# Single replacements in a nanobody against a bacterial four helix bundle protein

The starting design was a 112-residue nanobody (VHH) that sat against a helical, largely acidic face of a bacterial four helix bundle protein. Structures and changes in binding all came from computation, not experiment. Numbering runs sequentially along each chain rather than following an antibody scheme.

Target: MRDKPHTKGVNLPFRFEGLEIWQRAREFSAKIHDMTTKFPRQELYALTDQINRASDAVALLIAEGSGLQTDALFSHRLGLAVGEVFEVVSGSFLAHDRKYITAEQQAEIYEWGDALARKINAFRKTLK

Starting design: EVQLVESGGGLVQAGGSLRLSCVASGITVSDALLAWYRQPPGNERDWVATIGRHLILYADSVKGRFTVSRDNAKNTLYLQMNSLEPEDTATYYCWDGFNNIWGQGTLVTVSS

Predicted structure:
Amino acid sequence: MRDKPHTKGVNLPFRFEGLEIWQRAREFSAKIHDMTTKFPRQELYALTDQINRASDAVALLIAEGSGLQTDALFSHRLGLAVGEVFEVVSGSFLAHDRKYITAEQQAEIYEWGDALARKINAFRKTLK
Amino acid sequence: EVQLVESGGGLVQAGGSLRLSCVASGITVSDALLAWYRQPPGNERDWVATIGRHLILYADSVKGRFTVSRDNAKNTLYLQMNSLEPEDTATYYCWDGFNNIWGQGTLVTVSS
């Protein structure tokens, strides 16, 4: 008996699994989560939580958007994902100011965030 | 299949200069996040310099002496090392930060 009325034939992968921007967002999230493991405990429910949530949201918004009915709806969700990338990059400046990360680490996040946002926006231009 | 190949290492006297090269394939150096690291004998790998689309950064120990650059036509990353000191002796590696790929390294020995 089928549990999902839209399923045809064999199990199909989720559409977002094939998107390069989703794969890069997962890598970005993993990098950020690794970075914040060294933040002091007073940040656990503050900067650590805020940056980690934003980094996860990039991938989650891409995945959610890929399931929407129209390219316009998908493009809007991708714009929100870019906003989350910007939040992570902004948070990396705060982390550096507080000496939780080195200038080298902050530069890496800066360049990664720029590259990811550019890839998301380039993908948005293919939607119409 | 990103590949990075370093060259240009060798023996040099203190006060001398050396230019290292890192030829890239599978990426475009002008759009990459690239760095130089070095591993002194018997020690951990240390960060030297980073060059990205927007930023260039240097470790404090090499500022003013080392310059990182790239040649887009040759798809090559460079490290110009001037005023070399014996503590600069190390195997130098280039690194692609987007793909987490390392080169094989090139040995620099600075004699006094």

In the binder's CDR2, the backbones of R53, H54 and L55 hydrogen-bonded to target E111, while L57 rested on target A103 and A107. CDR1 placed L33 against target E108 and E111. In CDR3, G97, F98 and N99 met a patch formed by target R24, E111, W112 and A115, and framework residues Y37 and W47 contacted target E104. Each design was compared with the reference, meaning the best design so far, initially this one.

## F to R at position 98

Replacing F with R at position 98 ranked far lower. In CDR3, F98 had packed against target E111, W112 and A115, with a backbone hydrogen bond to target R24. No reliable pose emerged with arginine, whose flexible, charged side chain probably suited this partly nonpolar patch poorly.

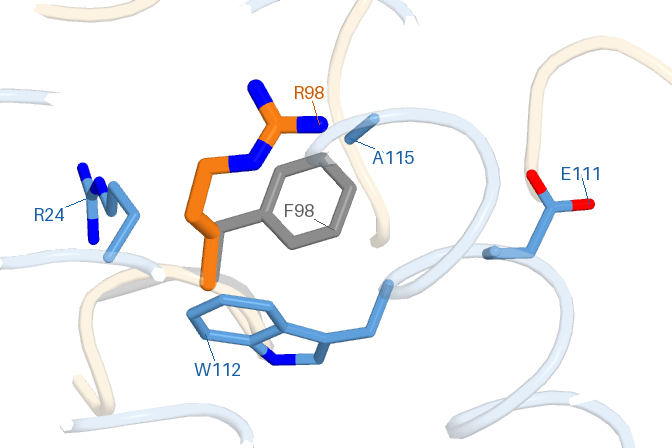
F to R at position 98, overlaid on the earlier pose near target R24, E111, W112 and A115, with the old side chain gray, the new one orange and target residues blue. In every panel, a dashed line is a polar contact in that particular model; the description keeps to bonds found in a majority of the models.

## L to Y at position 57

Predicted affinity fell with L to Y at position 57 in CDR2. Leucine had covered target A103 and A107, whereas tyrosine kept only A107. A large, rigid ring may have fitted less well against these small methyl side chains.

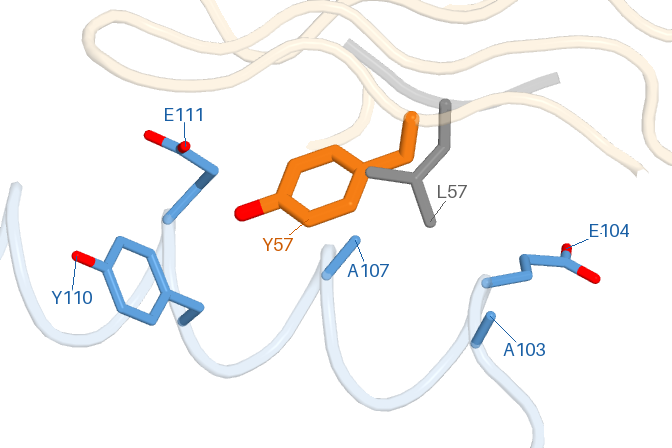
L to Y at position 57, with target A103, E104, A107, Y110 and E111.

## R to K at position 53

R to K at position 53 caused a large fall in predicted affinity. R53 had hydrogen-bonded through its backbone to target E111 and packed against target R118 despite their like charges. Lysine kept the charge but could not be placed with confidence, suggesting that arginine's flat guanidinium group mattered.

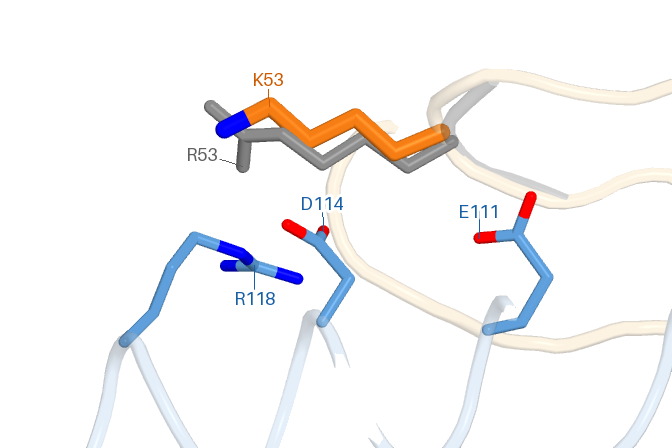
R to K at position 53, with target E111, D114 and R118.

## F to P at position 98

The design with F to P at position 98 ranked far below the reference, and its pose was uncertain. Proline removed the aromatic ring that had lain on target W112 and A115, and it may also have distorted the CDR3 backbone.

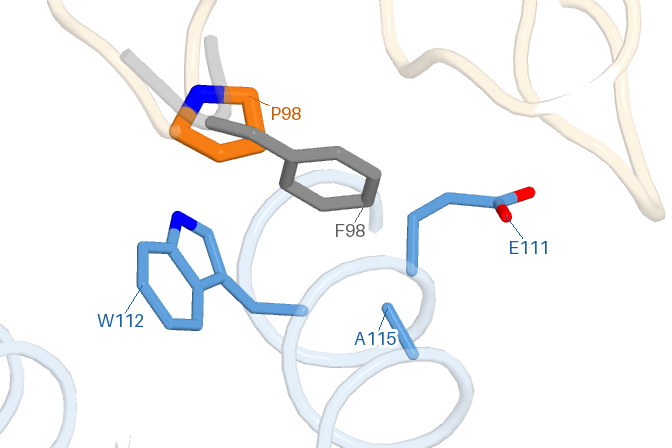
F to P at position 98, overlaid on the earlier pose near target E111, W112 and A115.

## G to R at position 97

With G to R at position 97, predicted affinity fell sharply. The backbone of G97 had hydrogen-bonded to target W112, and no dependable binding mode remained. Any side chain here might obstruct that close approach or change the CDR3 turn.

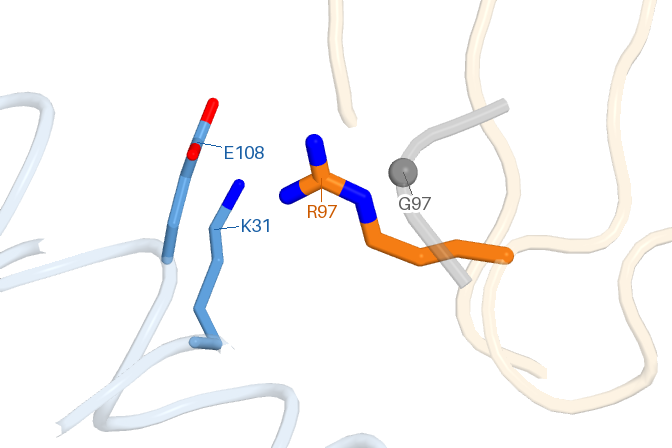
G to R at position 97, with target K31 and E108.

## F to Q at position 98

F to Q at position 98 also ranked much lower, leaving the binder's placement unresolved. Glutamine is neutral but polar, so the result suggested that losing phenylalanine's nonpolar surface against target W112 and A115 was costly even without an added charge.

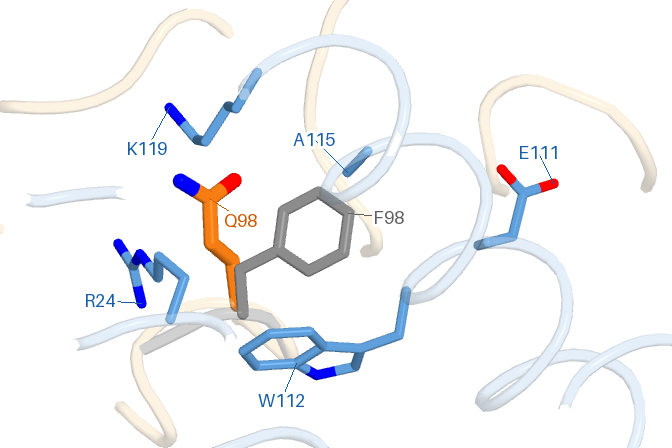
F to Q at position 98, overlaid on the earlier pose near target R24, E111, W112, A115 and K119.

## H to S at position 54

A steep fall in predicted affinity followed H to S at position 54. In CDR2, H54 had packed on target Y110, E111 and D114 and hydrogen-bonded to D114. Serine yielded no trustworthy pose and was probably too short to span this surface.

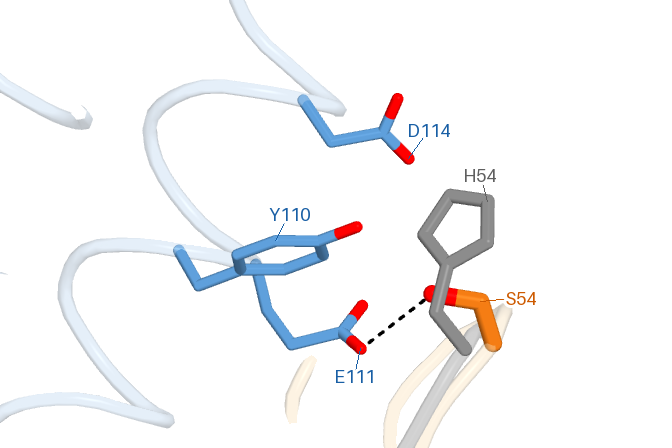
H to S at position 54, with target Y110, E111 and D114.

## G to F at position 52

G to F at position 52 ranked far lower. G52 had only grazed target E111, but it adjoined the CDR2 backbone stretch that gripped that residue. The complex became uncertain with phenylalanine, perhaps because the ring had no room.

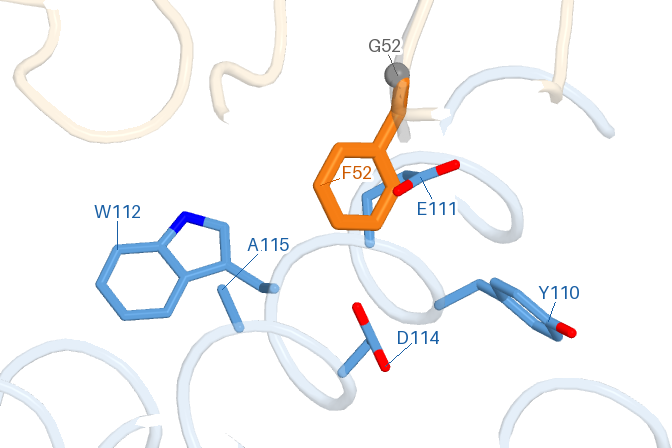
G to F at position 52, overlaid on the earlier pose near target Y110, E111, W112, D114 and A115.

## L to S at position 33

Predicted affinity dropped steeply after L to S at position 33. This CDR1 leucine had lain against target E108 and E111, whose side chains offer nonpolar carbon as well as charge. Small, polar serine likely lost that packing, and no clear pose was found.

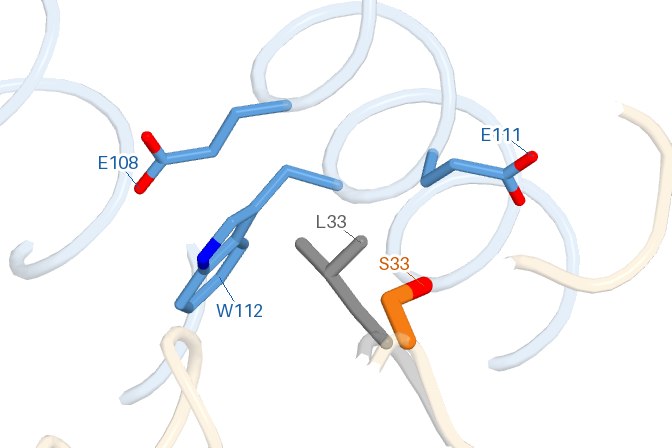
L to S at position 33, with target E108, E111 and W112.

## G to K at position 52

The G to K replacement at position 52 ranked much lower and gave no settled pose. A positive charge near target E111 evidently did not compensate for giving up glycine, consistent with a constraint on space or backbone shape.

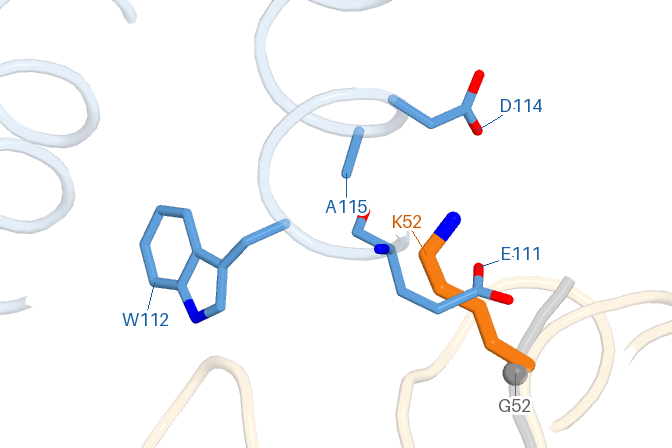
G to K at position 52, overlaid on the earlier pose near target E111, W112, D114 and A115.

## G to I at position 52

G to I at position 52 likewise brought a large fall in predicted affinity, with the pose in doubt. Aromatic, charged and branched aliphatic residues had now fared alike beside target E111, pointing to glycine's small size or flexibility.

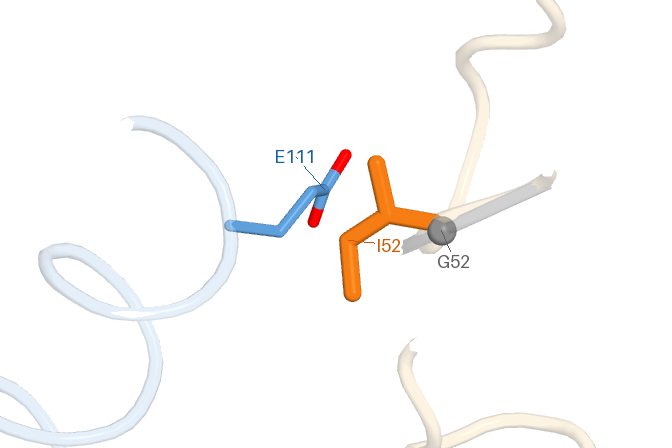
G to I at position 52, overlaid on the earlier pose near target E111.

## F to H at position 98

F to H at position 98 ranked far below the reference. Histidine retained an aromatic ring but did not support a reliable complex. Being smaller and more polar, it was presumably a poor substitute against target W112 and A115.

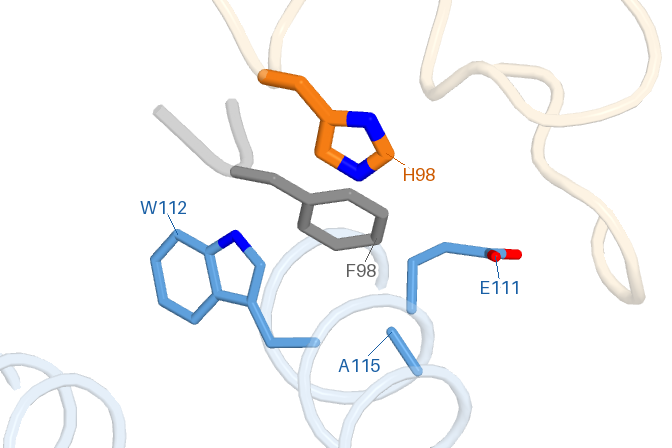
F to H at position 98, with target E111, W112 and A115.

## D to G at position 31

Predicted affinity fell heavily with D to G at position 31, and the binding mode was unclear. In CDR1, D31 had made only marginal contact with target R118, too little to explain the result. Lost charge attraction or a looser loop may have contributed.

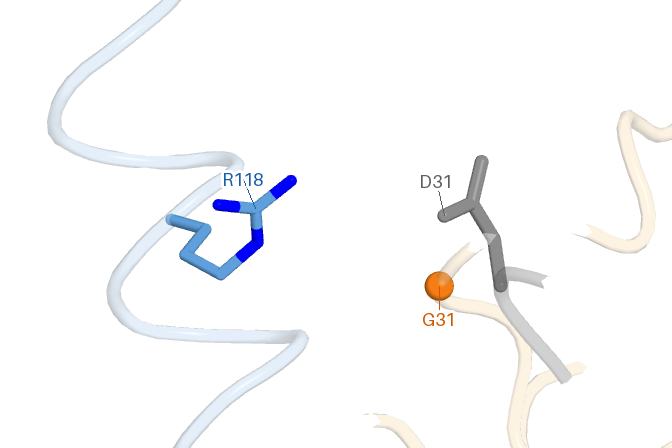
D to G at position 31, with target R118.

## L to M at position 57

L to M at position 57 ranked lower. Methionine kept contact with target A103 but lost A107, the reverse of tyrosine. Leucine's branched shape appeared better suited to covering both alanines in this design.

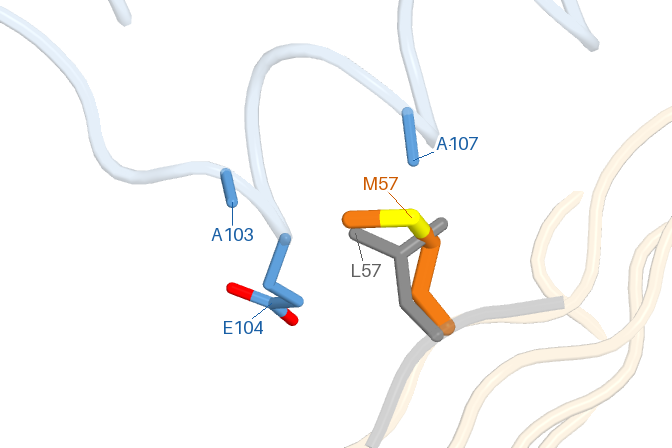
L to M at position 57, with target A103, E104 and A107.

## G to T at position 97

For G to T at position 97, the fall in predicted affinity was large, and no convincing pose emerged. Threonine is much smaller than arginine, so the backbone approach to target W112 seemed to tolerate little added bulk.

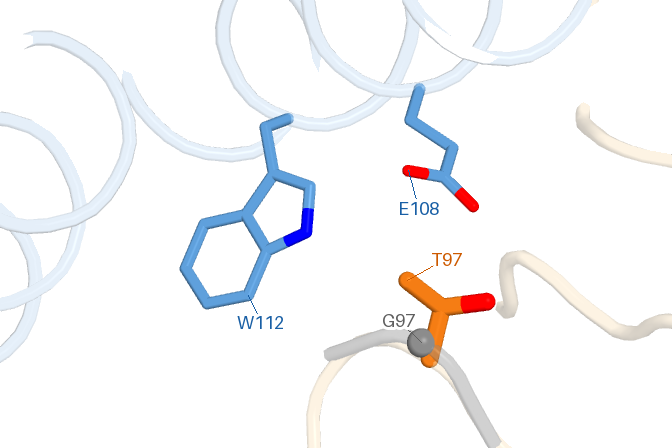
G to T at position 97, with target E108 and W112.

## H to T at position 54

The design carrying H to T at position 54 ranked much lower and could not be positioned reliably. Like serine, threonine offered a hydroxyl on a short side chain, probably without the reach to cover target Y110 and engage D114.

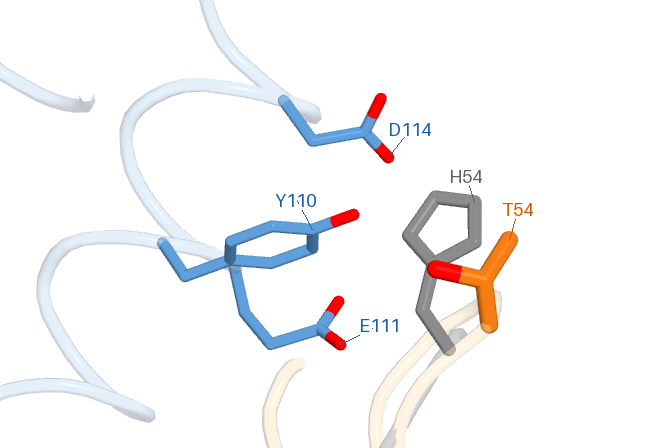
H to T at position 54, with target Y110, E111 and D114.

## H to K at position 54

Predicted affinity rose with H to K at position 54. Lysine kept the packing on target Y110 and D114 and the backbone hydrogen bond to E111, and formed a salt bridge with D114 where histidine had made a hydrogen bond. Its length and positive charge plausibly supplied what serine and threonine lacked.

The gain came despite lost packing on target E111 at this position. Elsewhere, binder L57 lost contact with target A107, and binder N99 lost its hydrogen bond to target R24. This design became the reference.

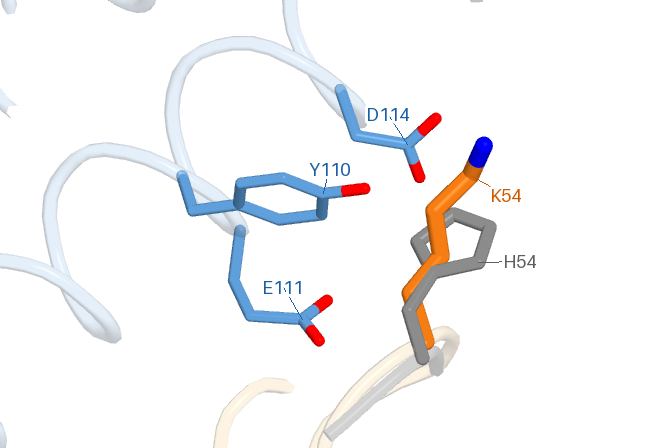
H to K at position 54, with target Y110, E111 and D114.

## L to V at position 55

Added to the K54 reference, L to V at position 55 ranked higher and was retained. This CDR2 valine kept leucine's packing on target Y110 and E111 and its backbone hydrogen bond to E111, but no longer reached A107. The contacts did not explain the gain, although a compact, beta-branched residue may have steadied the loop.

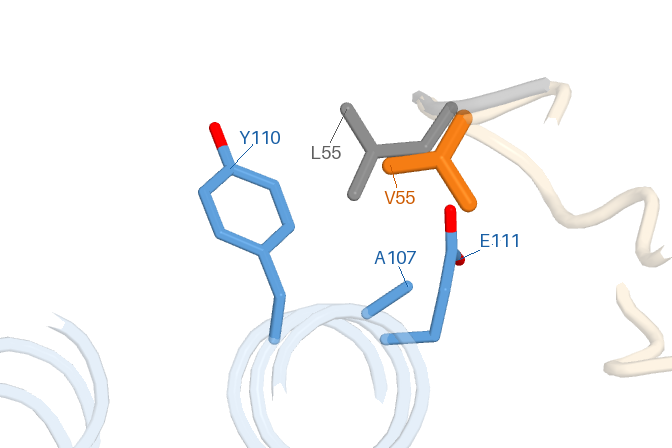
L to V at position 55, with target A107, Y110 and E111.

## The resulting design

The best design overall carried H to K at position 54 and L to V at position 55. It ranked far higher than the start, with a moderately confident predicted interface.

Final design: EVQLVESGGGLVQAGGSLRLSCVASGITVSDALLAWYRQPPGNERDWVATIGRKVILYADSVKGRFTVSRDNAKNTLYLQMNSLEPEDTATYYCWDGFNNIWGQGTLVTVSS

In this model, binder R53 joined K54 in salt-bridging to target D114, binder W95 packed on target E108, and binder L57 lay on target A103 and E104. Binder F98 kept its packing but no longer hydrogen-bonded to target R24.

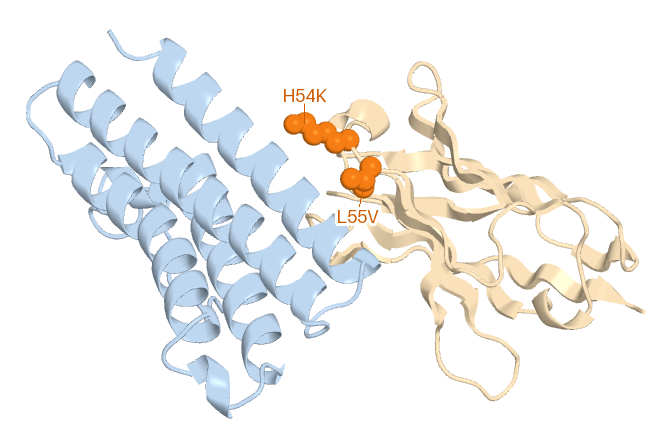
The whole final complex, with the target pale blue, the binder pale orange and side chains that differ from the start as orange spheres.

## What the predictions favored

The predictions favored a binder whose CDR2 backbone, at positions 53 to 55, hydrogen-bonded to target E111. Around that anchor they preferred arginine at 53 beside target R118, a long, positive lysine at 54 reaching target D114, and a compact valine at 55 against target Y110.

Although the target face was acidic, nonpolar packing also appeared important. The preferred binder residues were phenylalanine at 98 on target W112 and A115, leucine at 33 on target E108 and E111, and leucine at 57 near target A103. Glycine was favored at 52 and 97, as was aspartate at 31. Framework Y37 and W47 remained on target E104 but were never varied.

The predictions argued against side chains in place of either glycine, short polar residues at 33 or 54, polar residues or proline at 98, and tyrosine or methionine at 57. Positive charge alone was not enough: lysine at 52 or 53 and arginine at 97 or 98 all ranked far lower, and added charge helped only at 54, where it met target D114.